# Designing a minibinder against a cold-shock protein

The target is a cold-shock protein from Actinomycetota, possibly a single domain of it. Its binding site spans strands and adjoining loops.

Target sequence: MQATVFSHAPDSPTVVVTDDGLRLQAQPHVFAASGLRFVRPGQRVSITVEDGVVTRLWIVGIGDGETIG

Starting binder, a helical chain of 89 residues: SKHLSEKQIESVIDNVSTFIKFARKYKGPPTAKQIADFQIGFFKDDLGFRPSQAQKDIINDYAKEMAKIRSESKLRRVIREAVLKILSQ

Folding the sequences together gives this model.
């Protein structure tokens, strides 16, 4: 599903908001697994959600199965 | 000249438009500088290329227009136009 980054800081949960206004969190290890160095408030992201928490996060067209090089 | 895939172009449009909508809803209307800085940051940090000064000038000029646009469909068209002009440099 799609969401928008609400807040992001090193070593803290990444907070995202769904289009319906639901706020969800990706724990630091979930964000680390994305391969992204950081995200900024307002960025559009794709997520998977299980039991009310973000289990995967990525940006469409950036690192979503592509290898650079 | 720099090439972006169609998927990467759509990602720029989605992220810049989402940033503007997010700011309007949660932070207050973004300035042209805030829009331009976000777009430059996205090119540099997420797409892996540094805009030239000529490309930054295009980004800044279009950001002035984007800051004024209320229609989502028009906003997305203007962002696409900006991206294509940036890539044509």
């Amino acid at each position: 599903m799609q969401a928008t980054v609400f807040s992001h800081a090193p070593d803290s949960p990444t907070v995202v908001v769904t289009d319906d206004g639901l706020r969800l969190q990706a724990q630091p290890h979930v964000f680390a697994a994305s391969g992204l160095r950081f995200v900024r408030p307002g960025q559009r992201v794709s997520i998977t959600v299980e039991d009310g928490v973000v289990t995967r996060l990525w940006i469409v067209g950036i690192g979503d199965g592509e290898t650079i090089g | 000249s720099k090439h972006l895939s169609e998927k990467q172009i759509e990602s720029v449009i989605d992220n810049v438009s989402t940033f503007i909508k997010f700011a309007r809803k949660y932070k207050g209307p973004p300035t042209a500088k805030q829009i331009a800085d976000f777009q430059i940051g996205f090119f540099k940090d997420d797409l892996g290329f540094r805009p030239s000064q000529a490309q930054k000038d295009i980004i800044n000029d279009y950001a002035k227009e984007m800051a004024k646009i209320r229609s989502e469909s028009k906003l997305r068209r203007v962002i696409r136009e900006a991206v294509l002009k940036i890539l044509s440099q």

All structures and outcomes here are computed, and none has been checked in the laboratory. Each candidate carries mutations in the binder and is compared with the incumbent, the best design so far.

## Candidate 1

Problem: What does F38M, in helix 2, do to predicted affinity?

Solution: Predicted affinity is lower. Binder F38 rests against target Q43, whereas the methionine variant has no reliable docking pose. A flexible chain may be a poor substitute for the flat ring.

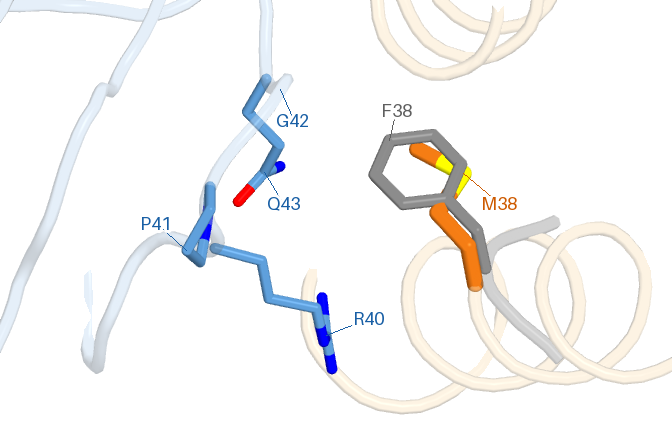
F38M beside target R40, P41, G42 and Q43, with the old side chain gray, the new one orange and target residues blue. The close-ups each come from a single predicted structure, whose polar contacts are dashed; the text goes by what most predictions agree on, which may be fewer bonds.

## Candidate 2

Problem: How does F38I fare at the same position?

Solution: It is predicted to diminish binding. Again the model cannot place the binder confidently, suggesting that hydrophobicity alone does not replace the ring against target Q43.

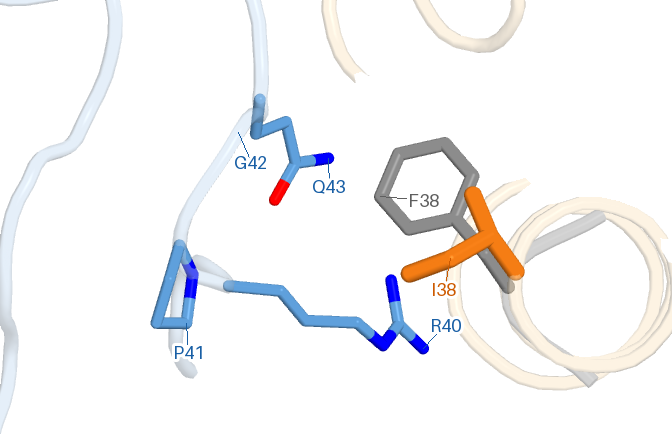
F38I with target R40, P41, G42 and Q43.

## Candidate 3

Problem: What follows from D46H in helix 2?

Solution: Predicted affinity is higher. Aspartate forms a salt bridge with target R40 and a hydrogen bond with target Q43. Histidine gives up the bridge but keeps the bond, adds another to the backbone of target F38, and packs against target I59 and I62. Its polar ring seems suited to this mixed surface. The candidate becomes the incumbent.

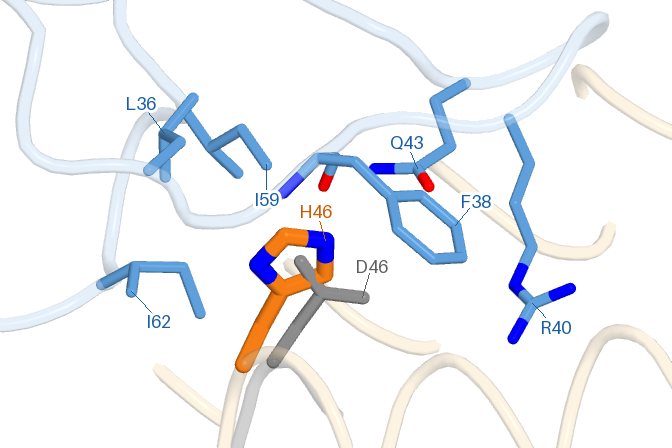
D46H with target F38, R40, Q43, I59 and I62.

## Candidate 4

Problem: What is the effect of Y26Q in helix 1?

Solution: The mutation is predicted to diminish binding. Tyrosine lies against target F6, which glutamine only grazes, so the likely cost is lost aromatic packing.

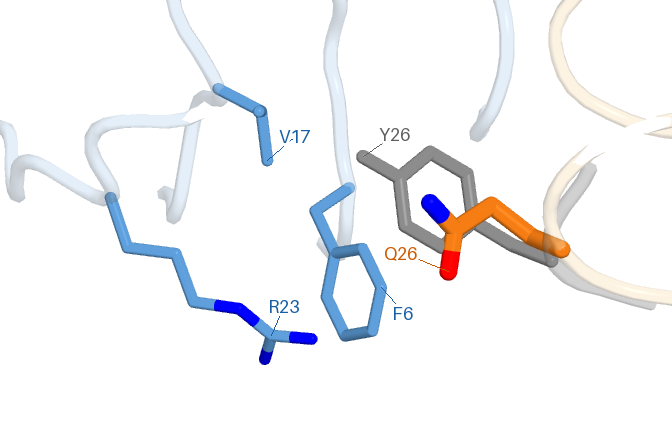
Y26Q with target F6, V17 and R23.

## Candidate 5

Problem: How does F42D/L47K, in helix 2 and the following loop, compare?

Solution: Predicted affinity is far lower. Binder F42 and L47 cover the hydrophobic patch at target I59 and I62, and with both charged, no dependable pose emerges. Burying charge there is probably costly, though neither mutation is isolated.

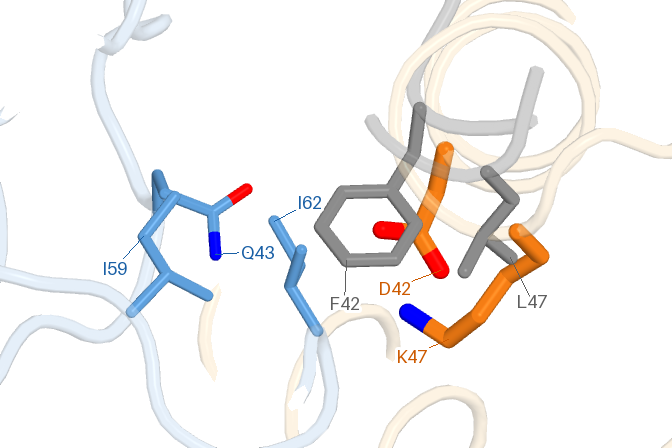
F42D/L47K with target Q43, I59 and I62.

## Candidate 6

Problem: What does T18S do in helix 1?

Solution: It is predicted to boost binding. Threonine packs against target T4 and R44. Serine still meets R44 and hydrogen-bonds to target T4 and the backbone of target G42, perhaps because losing the methyl lets the hydroxyl settle closer. T18S is carried forward.

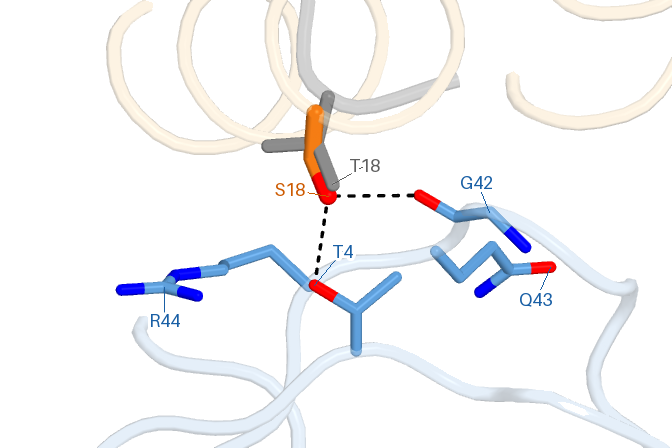
T18S with target T4, G42, Q43 and R44.

## Candidate 7

Problem: What happens with H46K?

Solution: Predicted affinity is lower. Lysine retains the bond to target F38's backbone and the contact with target I62, but loses target Q43 and I59, as does binder F42. Histidine's compact ring apparently fits this junction better.

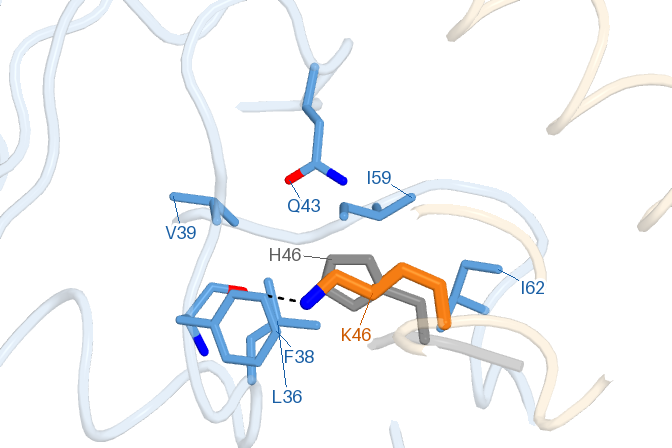
H46K with target F38, Q43, I59 and I62.

## Candidate 8

Problem: How does S18F/F38T, spanning helices 1 and 2, perform?

Solution: The pair is predicted to diminish binding. Binder F18 touches target R44 but lacks serine's hydrogen bonds, while binder T38 abandons target R40 and Q43. Binder N15 also loses its hold on target R44. Either mutation could be responsible.

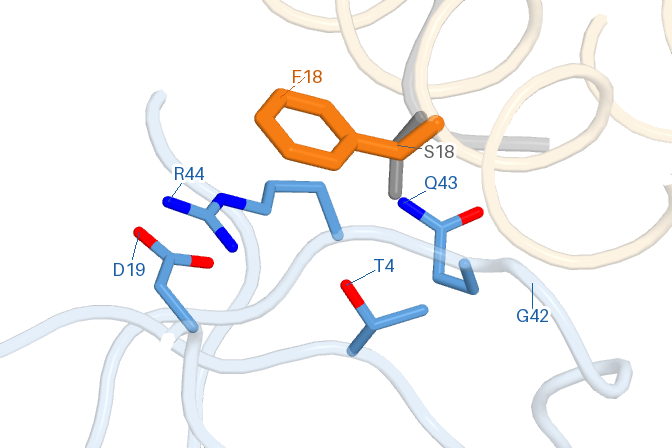
S18F with target T4, G42, Q43 and R44.

## Candidate 9

Problem: What comes of A23H/G48D, in helix 1 and the loop after helix 2?

Solution: Predicted affinity is higher, and both mutations join the incumbent. Neither position makes a lasting contact with the target, before or after, so the contacts do not explain the gain.

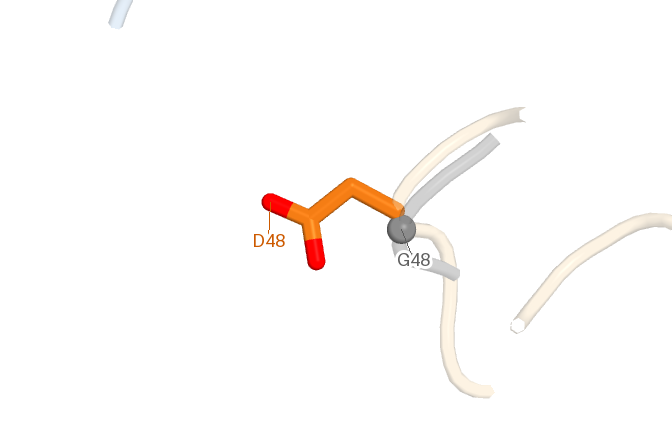
G48D, with no target residue near enough to draw.

## Candidate 10

Problem: What does N60F/I86V do in helices 3 and 4?

Solution: Predicted affinity is essentially unchanged, and the incumbent stays. Old and new side chains alike lack stable target contacts.

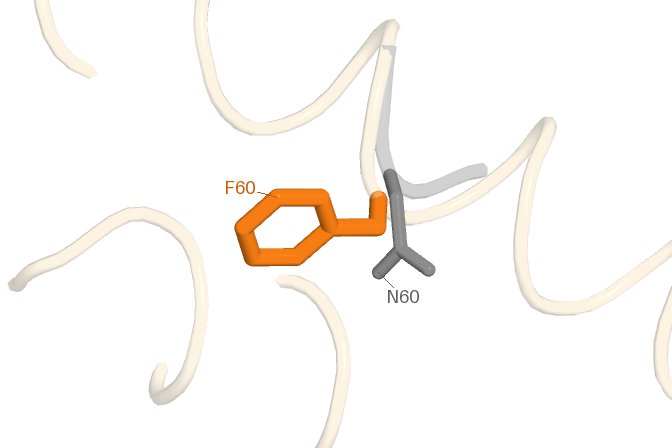
N60F, with no target residue within drawing range.

## Candidate 11

Problem: How does S17V in helix 1 compare?

Solution: Predicted binding is about the same, so it is not kept. Although next to binder S18, neither serine nor valine engages the target consistently.

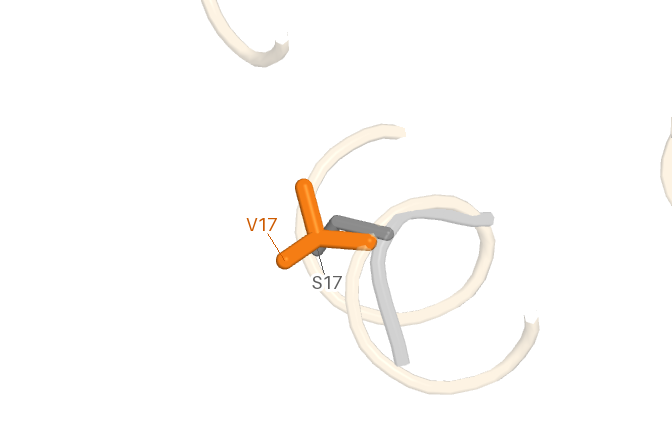
S17V, with no target residue close enough to show.

## Candidate 12

Problem: What results from S11A/K33S/D57N, in helices 1, 2 and 3?

Solution: The trio is predicted to boost binding and becomes the incumbent. Position 11 trades a hydrogen bond to target V60's backbone for packing against target I62, a plausible partner for a methyl group. The other positions make no persistent target contact, but credit cannot be assigned to one mutation.

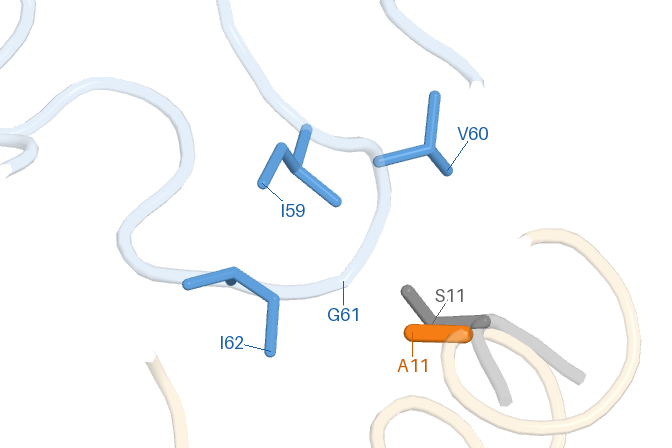
S11A with target I59, V60, G61 and I62.

## Candidate 13

Problem: How does A11I/F22Y/H46F, across helices 1 and 2, fare?

Solution: Predicted affinity is much lower. Position 11 shifts from target I62 to V60. Binder Y22 preserves phenylalanine's packing and adds a hydrogen bond to target F6's backbone. Binder F46 packs broadly but forfeits histidine's hydrogen bonds, and binder L47 loses target I62. Crowding or lost polar bonds may be to blame.

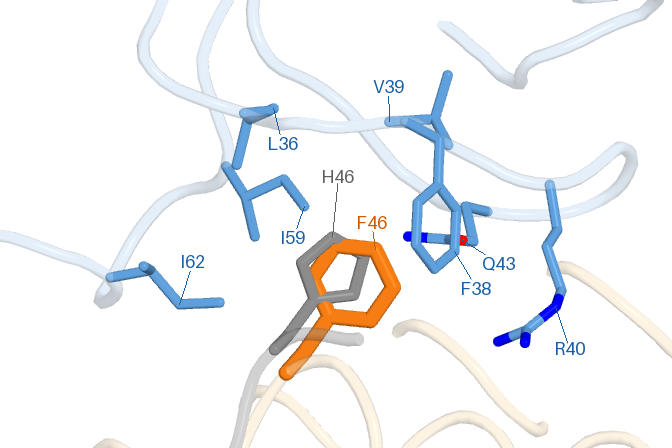
H46F with target L36, F38, Q43, I59 and I62.

## Candidate 14

Problem: What does A54K/Q89N do, in helix 3 and at the C-terminus?

Solution: Predicted affinity holds about level, leaving the incumbent in place. Neither position has a regular partner on the target in either design.

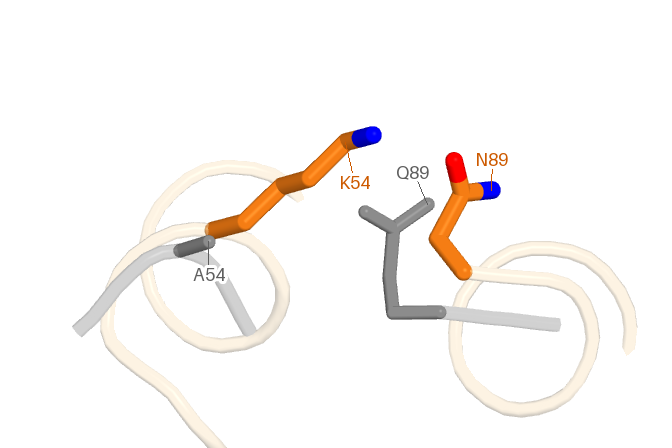
A54K/Q89N, with no target residue near enough to appear.

## Candidate 15

Problem: What is the effect of A11L/F19L/D45N in helices 1 and 2?

Solution: It is predicted to diminish binding sharply. Binder L11 reaches target I59 as well as I62, while binder H46 and L47 lose contacts there, possibly through crowding. Binder L19 keeps the backbone hydrogen bond to target G42 but not the packing. Binder N45 touches target F38 but lacks aspartate's salt bridge to target R40. These effects cannot be separated.

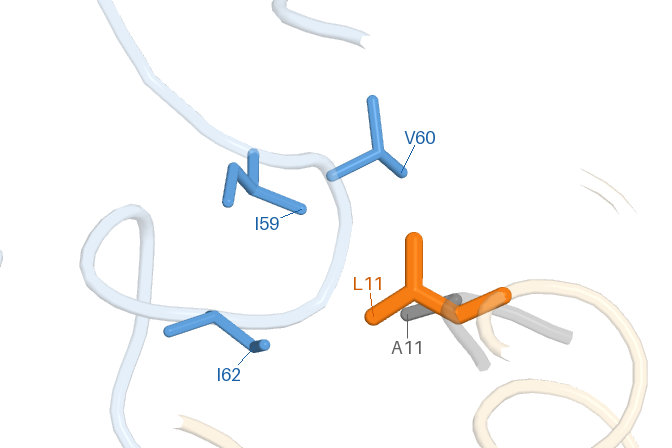
A11L with target I59, V60 and I62.

## Candidate 16

Problem: What happens with F42M in helix 2?

Solution: Predicted affinity is far lower. Phenylalanine sits against target Q43 and I59, while methionine merely brushes target R40 and Q43. Binder H46 also loses target I59, suggesting that the ring supports its neighbor.

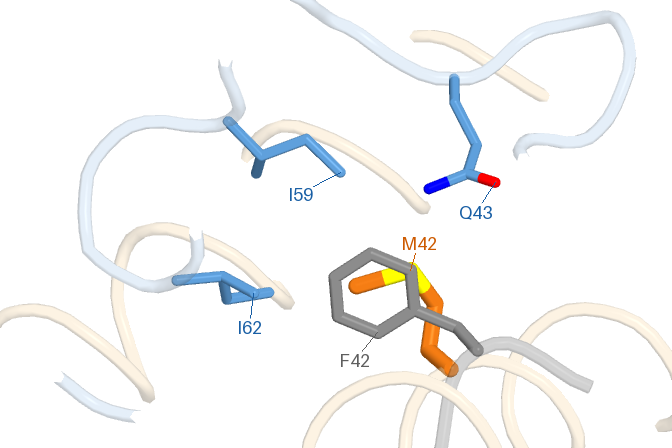
F42M with target Q43, I59 and I62.

## Candidate 17

Problem: How does D14V/F22Y in helix 1 compare?

Solution: Predicted affinity is little changed, and the incumbent stands. Valine packs against target R44, which aspartate hardly reaches. Tyrosine keeps the contacts with target T4, F6, P41 and G42 and again bonds to F6's backbone. This hints that F22Y is not the main problem in candidate 13.

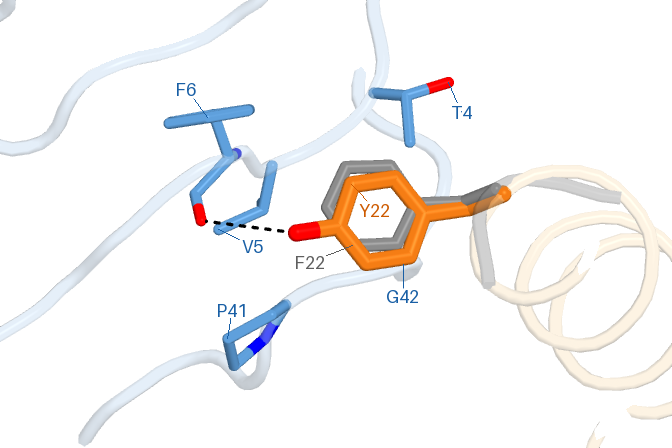
F22Y with target T4, F6, P41 and G42.

## What this target wants

The best design is candidate 12, which carries S11A/T18S/A23H/K33S/D46H/G48D/D57N. Its modelled interface is confident, and its predicted affinity is far higher than the starting binder's.

Final sequence: SKHLSEKQIEAVIDNVSSFIKFHRKYKGPPTASQIADFQIGFFKDHLDFRPSQAQKNIINDYAKEMAKIRSESKLRRVIREAVLKILSQ

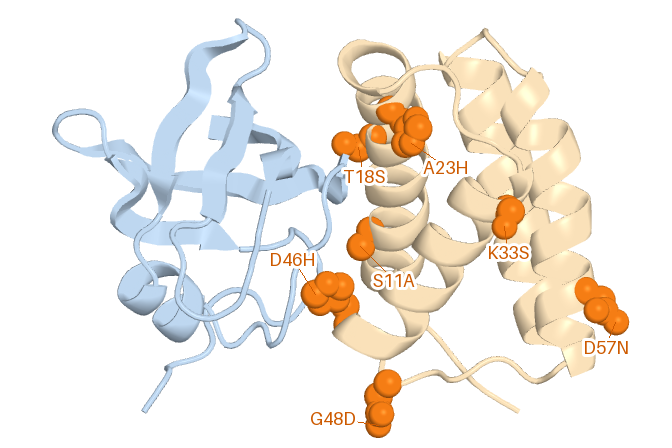
The final complex, with the target pale blue, the binder pale orange and side chains that differ from the start as orange spheres.

On binder helix 1, the predictions favor a small hydroxyl at 18, beside target G42, and aromatic rings at 22 and 26, against target F6. Binder N15 and F19 hydrogen-bond to the backbone of target R44 and G42. Less certainly, position 11 suits a small residue near target I62, since bulkier ones appear only in combinations predicted to bind far more weakly.

On helix 2, they favor phenylalanine at 38 and 42, against target Q43, and histidine at 46, where it combines hydrogen bonding with packing on target I59 and I62. Binder D45 pairs with target R40 and binder L47 covers target I62, though neither is varied alone.

The predictions argue against replacing the rings at 26, 38 or 42 with nonaromatic side chains, putting charge against the target's isoleucine patch, or giving up histidine's hydrogen bonds for broader packing.